Target, the kringle domain of human coagulation factor XII: CYDGRGLSYRGLARTTLSGAPCQPWASEATYRNVTAEQARNWGLGGHAFCRNPDNDIRPWCFVLNRDRLSWEYCDLAQC

Starting antibody Fv, with VH and VL each numbered sequentially: VH: QITLKESGPTLVKPTQTLTLTCTFSGFSLSNGEFGLSWIRQPPGKALEWLASIFGNDDKAYNPSLKSRLTVTKDTSKNQVVLTMTNMDPVDTATYYCARGYRKSFDYWGQGTLVTVSS VL: DIQMTQSPSSLSTSVGDRVTITCRASQDIVFFLAWYQQKPGKAPKLLIYDADNLQSGVASRFSGSGSGTDFTFTISSLQPEDVATYFCQQSFNSPTTFGQGTKLEIK

This is the structural model for those sequences.
């Protein structure tokens, strides 16, 4: 589960509410390279775990929808 | 039908505290699906996001203004209240409340012009 | 903060013309960009979200495209009711920030 809006969530959830698998944060189509500041401040990295790097209402991730990049909120309950 | 409406004073003197109320209907903050945000627009200038409040009473503030801003909610009245301290003439703007959904603002109030002048 | 710069600042065209407005972000924002229409004395209205998705109830003559730093908003055939100022918004980083606007007029 995540506290508040999941700004500090660092868990291993990687599936969206629709059941889609999360895509990596560090990829050519997304953040390309994750900086040390992004890793420290928002928990981003070479993984595909749900995070909240933009002060949104809950953790989310990138997804592929018929080969088109999109995003969705994660299947992760608030504590 | 989703509606939002801002209310509060239209004239404030420098150094005073501004209090604005947003009354909304047609949706609820309690299910955690939406946020309610305050956004201002100085005459002829870009919109500036001020603050947001969410169903779990969590809040987000624009860092450049955070020390001056407080947002609270009263779910029994479907109201959100913005307080902004130490008003200055540069804070003259139209103040909007808006519903946040999926990183955008899909419904807005009509706005209220607040003039800060001696 | 991410700065959003729109071009042109103002634009005057004829009914039926194709209108193109651009928005440039000061850093890569992937596709986290929305477009709004604001008529004089009125609140903004959301038209496009996530760069190219049309908001429900918005006319199909409006469209968006782009990713990274350069984004385009298009009106395929200008109608008289489209006289307004148009803004972009990035939601990649907090705080969310807006472009300065493009004022669209009819010749």
């Amino acid at each position: 589960c995540y506290d508040g809006r999941g700004l500090s969530y660092r868990g291993l959830a990687r599936t969206t509410l629709s059941g889609a698998p999360c895509q990596p944060w560090a990829s050519e189509a997304t953040y390309r390279n994750v900086t040390a500041e992004q890793a420290r401040n928002w928990g981003l990295g070479g993984h595909a775990f749900c995070r909240n790097p933009d002060n949104d209402i809950r953790p989310w991730c990138f997804v592929l929808n018929r080969d088109r990049l999109s995003w969705e909120y994660c299947d992760l309950a608030q504590c | 039908q989703i509606t939002l409406k801002e209310s509060g004073p239209t004239l404030v003197k420098p150094t005073q505290t501004l209090t604005l109320t947003c009354t909304f209907s047609g949706f609820s903050l309690s299910n955690g699906e939406f946020g309610l945000s305050w956004i201002r627009q100085p005459p002829g200038k870009a919109l500036e996001w001020l603050a947001s409040i969410f169903g779990n009473d969590d809040k987000a503030y624009n860092p450049s203004l955070k020390s001056r801003l407080t947002v609270t909610k009263d779910t029994s009245k479907n109201q959100v209240v913005l307080t902004m301290t130490n008003m200055d003439p540069v804070d003259t703007a139209t103040y909007y409340c808006a519903r946040g959904y999926r990183k955008s603002f899909d419904y807005w109030g009509q706005g209220t012009l607040v003039t800060v002048s001696s | 903060d991410i700065q959003m710069t729109q071009s042109p600042s103002s634009l005057s065209t004829s009914v039926g013309d194709r209108v193109t407005i651009t928005c440039r972000a000061s850093q890569d924002i992937v596709f986290f960009l929305a477009w709004y229409q604001q008529k004089p004395g009125k609140a903004p209205k959301l038209l496009i979200y996530d760069a190219d998705n049309l908001q429900s109830g918005v006319a199909s003559r409006f469209s968006g495209s782009g990713s990274g730093t350069d984004f385009t908003f298009t009106i395929s055939s200008l109608q008289p009711e489209d006289v307004a100022t148009y803004f972009c918004q990035q939601s990649f980083n907090s705080p969310t920030t807006f472009g300065q606007g493009t004022k669209l007029e009819i010749k």

None of these antibodies was made or assayed; their structures and binding effects are all predictions.

## Variant 1

VH F54W with VL F31M was expected to hurt relative to the starting design, which remained the baseline. In CDR-H2, tryptophan lay against target R5 and I57 just as phenylalanine had. In CDR-L1, methionine kept target F62, L69 and S70 but lost W71, suggesting that a ring suited this aromatic patch better. VL S94 also lost its hydrogen bond to target N55, and neither substitution could be blamed alone.

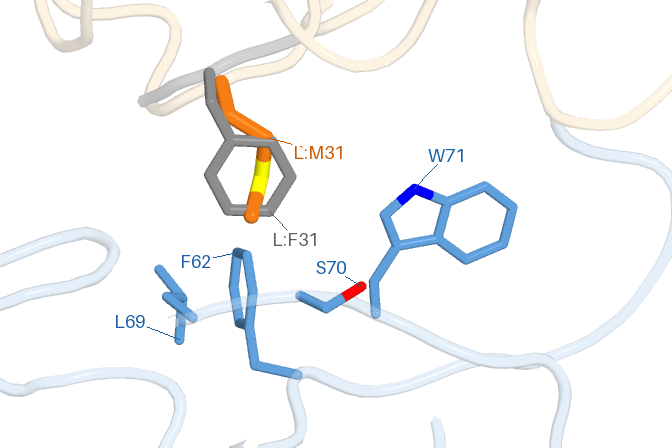
VL F31M beside target F62, L69, S70 and W71, with the old side chain gray, the new one orange and the target blue. The close-ups each come from a single predicted structure, whose polar contacts are dashed; a bond that most other predictions lack is treated as absent in the text.

## Variant 2

VL V30I and A51I were expected to help slightly, and both entered the baseline. The longer isoleucine in CDR-L1 kept target T30 and F62 and added Y31. That was a thin explanation, since valine had also reached Y31 in variant 1. VL position 51, in CDR-L2, made no lasting target contact with either side chain.

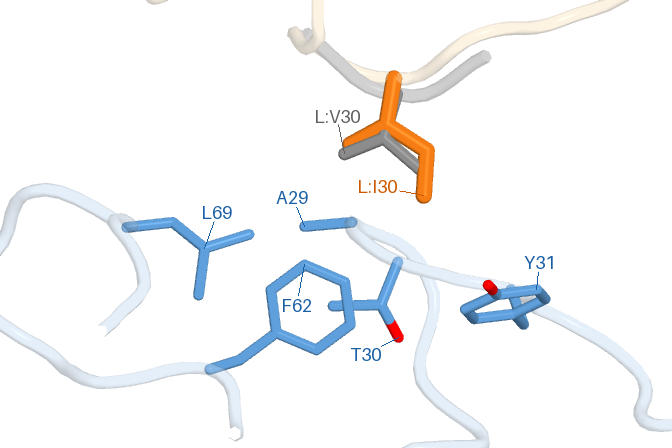
VL V30I near target T30, Y31 and F62.

## Variant 3

Two CDR-H2 substitutions, VH D58E and A60L, were expected to hurt badly and were dropped. Glutamate preserved the salt bridge to target R5 and reached G4, while leucine leaned on R5, which alanine had only grazed. The cost may have lain elsewhere: VH F54 left target R5, VH K103 left target W60, and VL D50 lost its hydrogen bond to target W71.

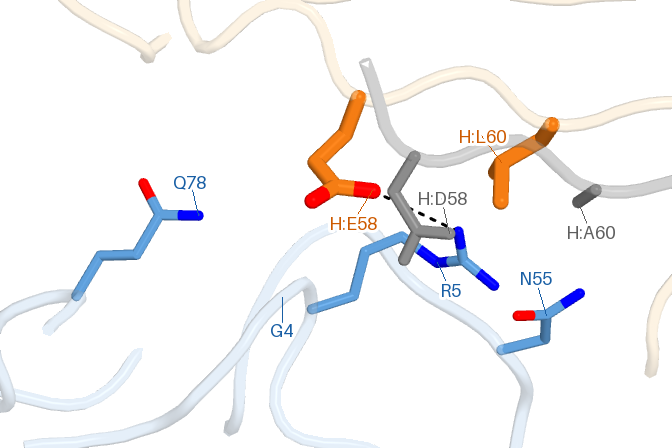
VH D58E and A60L with target G4, R5, N55 and Q78.

## Variant 4

Together, VH S30D, G35E and L36I in CDR-H1 and G100R in CDR-H3 were expected to help, and all four were carried forward. The contacts did not explain the gain. VH positions 30, 36 and 100 had no persistent target partners, and VH E35 put a negative charge near target D56, where glycine had merely brushed I57. VL I30 also lost target Y31, and VL S94 lost its hold on target N55.

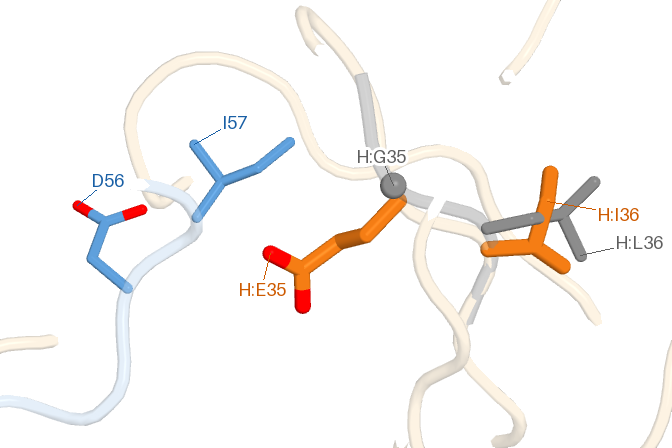
VH G35E and L36I with target D56 and I57.

## Variant 5

Combining the reversion VL I30V with VL F92Q was expected to hurt severely, so the baseline stood. Valine still met target T30 and F62 and added Y31. In CDR-L3, glutamine stayed against target Y31 and even gained hydrogen bonds to it, but VL F31 came away from target F62 and L69. The new polar contacts perhaps could not repay the loss of aromatic packing.

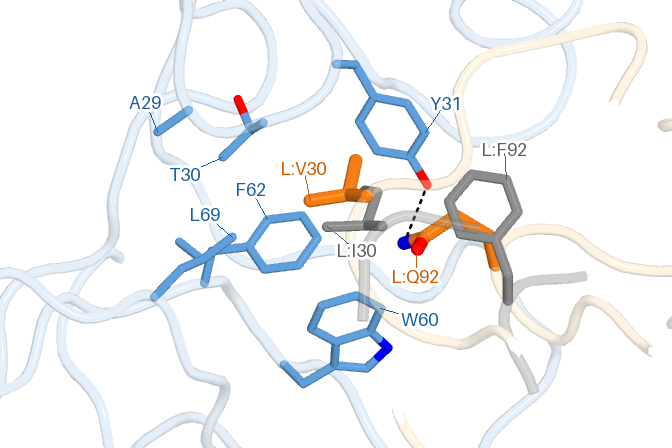
VL I30V and F92Q near target T30, Y31, W60 and F62.

## Variant 6

VH K103Y plus VL S91K was expected to hurt greatly and was set aside. In the baseline, VH K103 in CDR-H3 bridged target D54 and D56 and rested on W71, while VL S91 just skimmed D54. The variant could not be placed reliably, so its contacts were unknown. Removing the lysine from its acidic partners was a plausible cause, though the lysine added in CDR-L3 may have contributed.

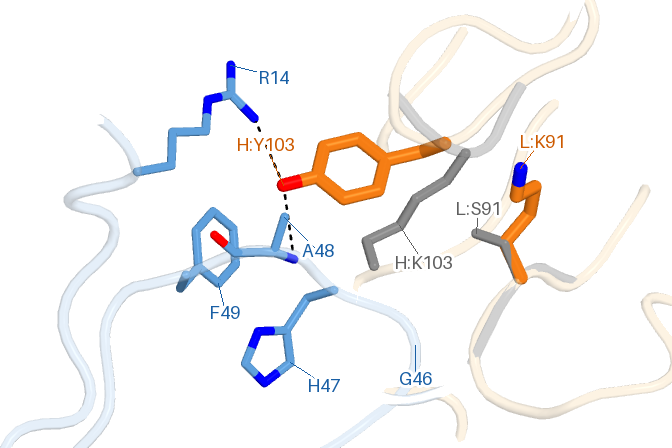
VH K103Y and VL S91K, with the old binder laid onto the new pose near target R14, H47 and F49.

## Variant 7

With VL F32M and D50F, the change was expected to hurt considerably, and neither was kept. Methionine retained target W60 and F62 but lost W71, while the new phenylalanine replaced a hydrogen bond to W71 with nonpolar contact. The pose shifted, separating VH R102 from target W71, VL I30 from T30 and VL F92 from Y31. The surroundings of W71 seemed to need a particular fit beyond simple hydrophobicity.

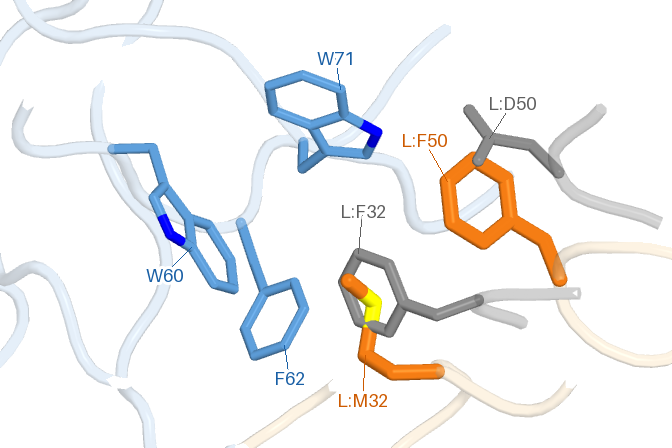
VL F32M and D50F beside target W60, F62 and W71.

## Variant 8

VH G32S and the reversion VH I36L were expected to make little difference, leaving the baseline unchanged. Serine, like glycine, only grazed target I57, and neither residue at VH position 36 engaged the target steadily. VL I30 regained target Y31 without evident benefit.

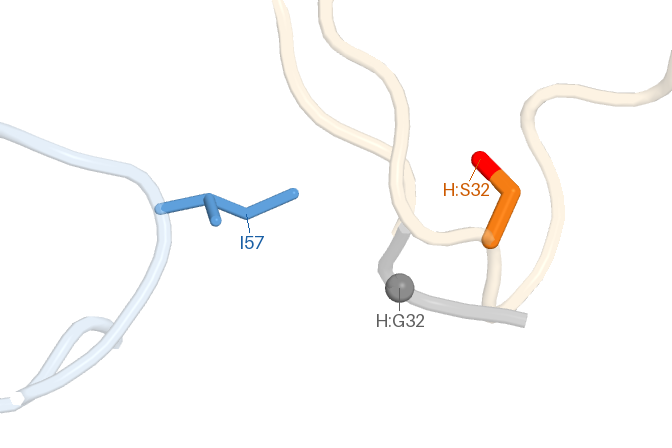
VH G32S near target I57.

## Variant 9

Pairing VH R102F with VL F31Y was expected to hurt badly, and the pair was discarded. Both original residues had lain against target W71, with VL F31 also covering F62, L69 and S70. No dependable pose emerged to show whether the lost CDR-H3 arginine or the added hydroxyl mattered more.

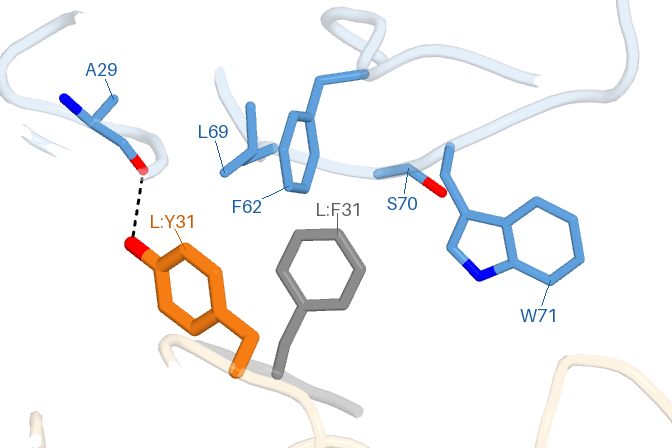
VL F31Y with target F62, L69, S70 and W71.

## Variant 10

VH F54D and A60Q were expected to hurt and were not retained. Aspartate traded the ring's packing against target R5 and I57 for a salt bridge to R5, and glutamine gained a hydrogen bond to the target N55 backbone. VH E35 also paired with R5, but VH D58 lost its own bridge. Rearranging charges around that arginine apparently did not make up for the missing nonpolar surface.

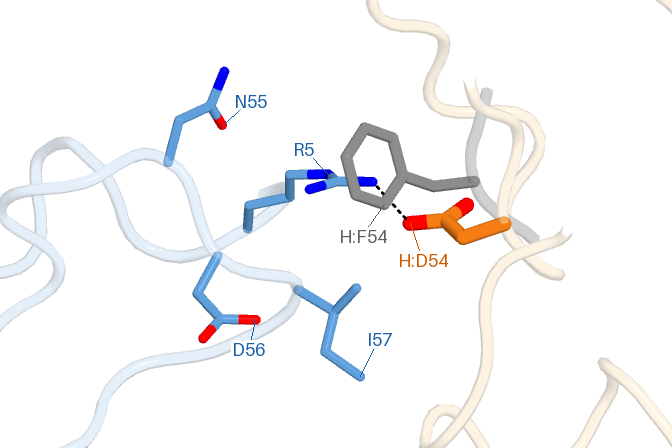
VH F54D among target R5, N55, D56 and I57.

## Variant 11

VH A60L, this time with VL S94T, was expected to help a little, giving a new baseline. Leucine settled against target N55, which alanine had scarcely reached. Threonine made only glancing contact with target D54, much as serine had, and VL I30 picked up target Y31. Leucine was thus tolerable here, hinting that the trouble in variant 3 came from VH D58E or from that combination.

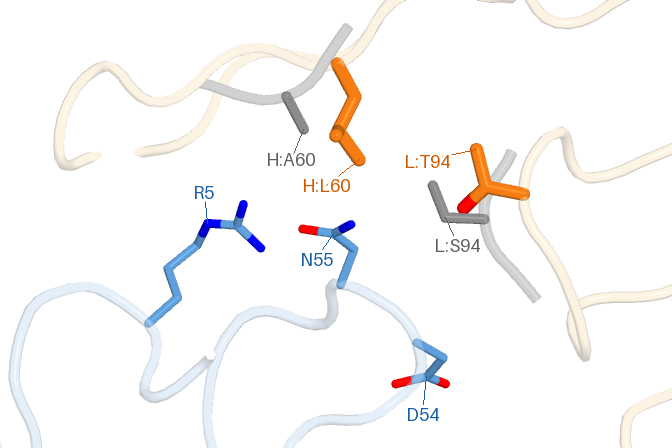
VH A60L and VL S94T near target R5, D54 and N55.

## Variant 12

Introducing VH E33I and VL F92I was expected to hurt severely, and the baseline held. VH position 33 remained at the fringe of target I57, while VL I92 kept target Y31 and added a backbone hydrogen bond to it. Across the interface, VH F54 lost target I57 and VH D58 stopped packing against R5. As in variant 5, losing the ring beside Y31 may have mattered, but it was not isolated.

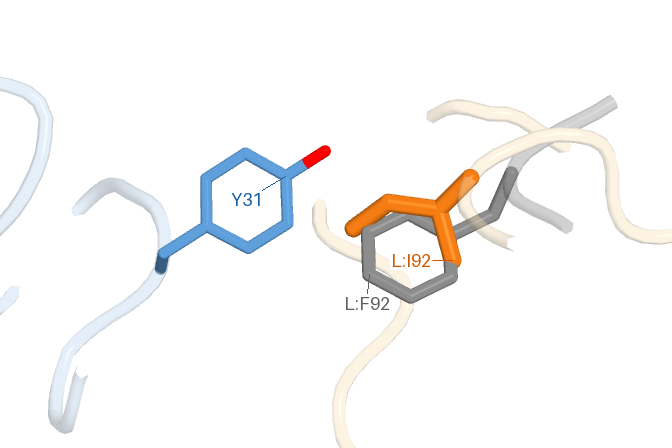
VL F92I beside target Y31.

## Variant 13

VH L60D with VL I30T was expected to hurt greatly and was rejected. Aspartate exchanged packing against target N55 for a salt bridge to R5, while the smaller, more polar threonine kept target T30 but lost Y31. VH K103 also slipped off target W60. Again, a new charge pair seemed a poor trade for nonpolar contact.

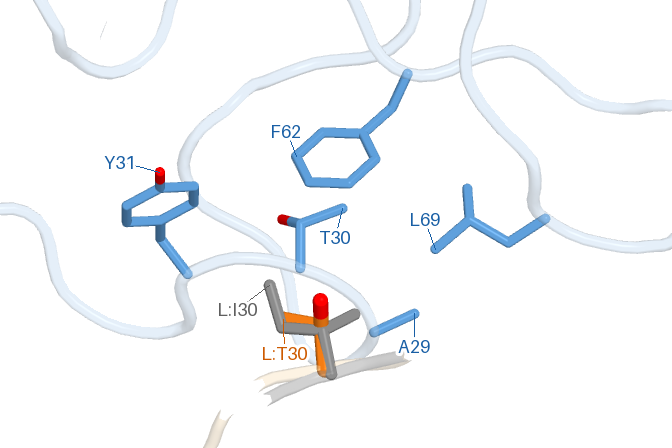
VL I30T near target T30, Y31 and F62.

## Variant 14

The substitutions VH N56D and K103M were expected to hurt badly and were left out. The asparagine had only brushed target G4 and R5, whereas the lysine had bridged target D54 and D56 and lain against W60 and W71. Methionine offered a similar shape without the charge, and no trustworthy pose resulted. With variant 6, this pointed to the lysine's charge, although both variants carried a second substitution.

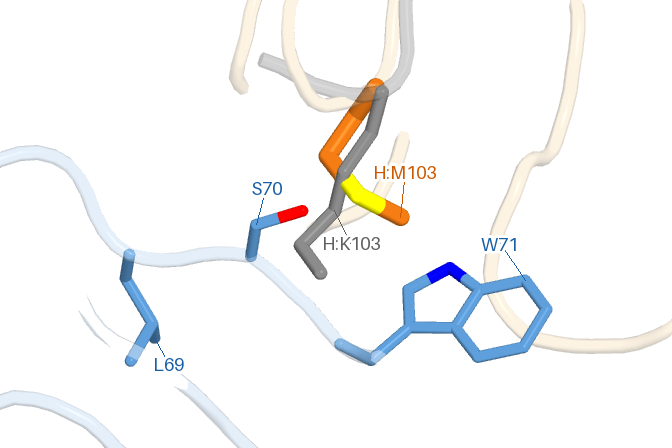
VH K103M, with the old binder laid onto the new pose near target L69, S70 and W71.

## The resulting design

Variant 11 was the best overall and was predicted to bind far better than the start. It carried VH S30D, G35E, L36I, A60L and G100R, with VL V30I, A51I and S94T.

Its sequence: VH: QITLKESGPTLVKPTQTLTLTCTFSGFSLDNGEFEISWIRQPPGKALEWLASIFGNDDKLYNPSLKSRLTVTKDTSKNQVVLTMTNMDPVDTATYYCARRYRKSFDYWGQGTLVTVSS VL: DIQMTQSPSSLSTSVGDRVTITCRASQDIIFFLAWYQQKPGKAPKLLIYDIDNLQSGVASRFSGSGSGTDFTFTISSLQPEDVATYFCQQSFNTPTTFGQGTKLEIK

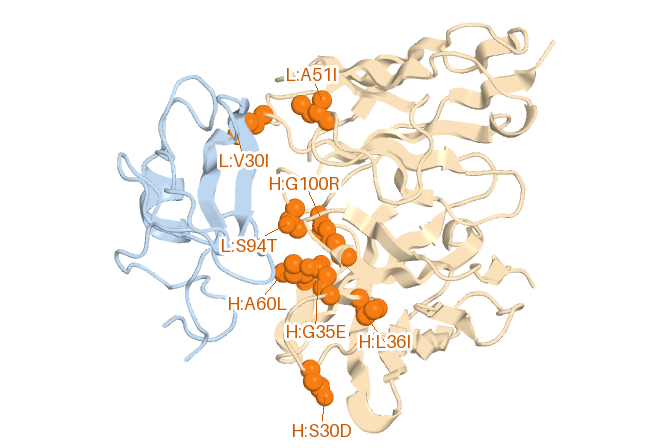
The final complex, with the target pale blue, the binder pale orange and side chains that differ from the start as orange spheres.

The predictions favored a lysine at VH 103, its charge meeting target D54 and D56 and its aliphatic stem suited to W60 and W71. They favored phenylalanines at VL 31, 32 and 92 over the target's aromatic surface, with VL D50 and VH R102 also engaging W71. Around target R5, the preferred pair was aromatic VH F54 and short, acidic VH D58. Aliphatic residues at VL 30 and VH 60 accompanied small gains, while VL D28 and D52 formed salt bridges to target R32 and R68 but were never varied.

Since substitutions always came in groups, these preferences were inferences. The changes to avoid appeared to be removing the lysine's charge, disturbing the residues around target W71, and giving up close nonpolar packing for extra hydrogen bonds or salt bridges.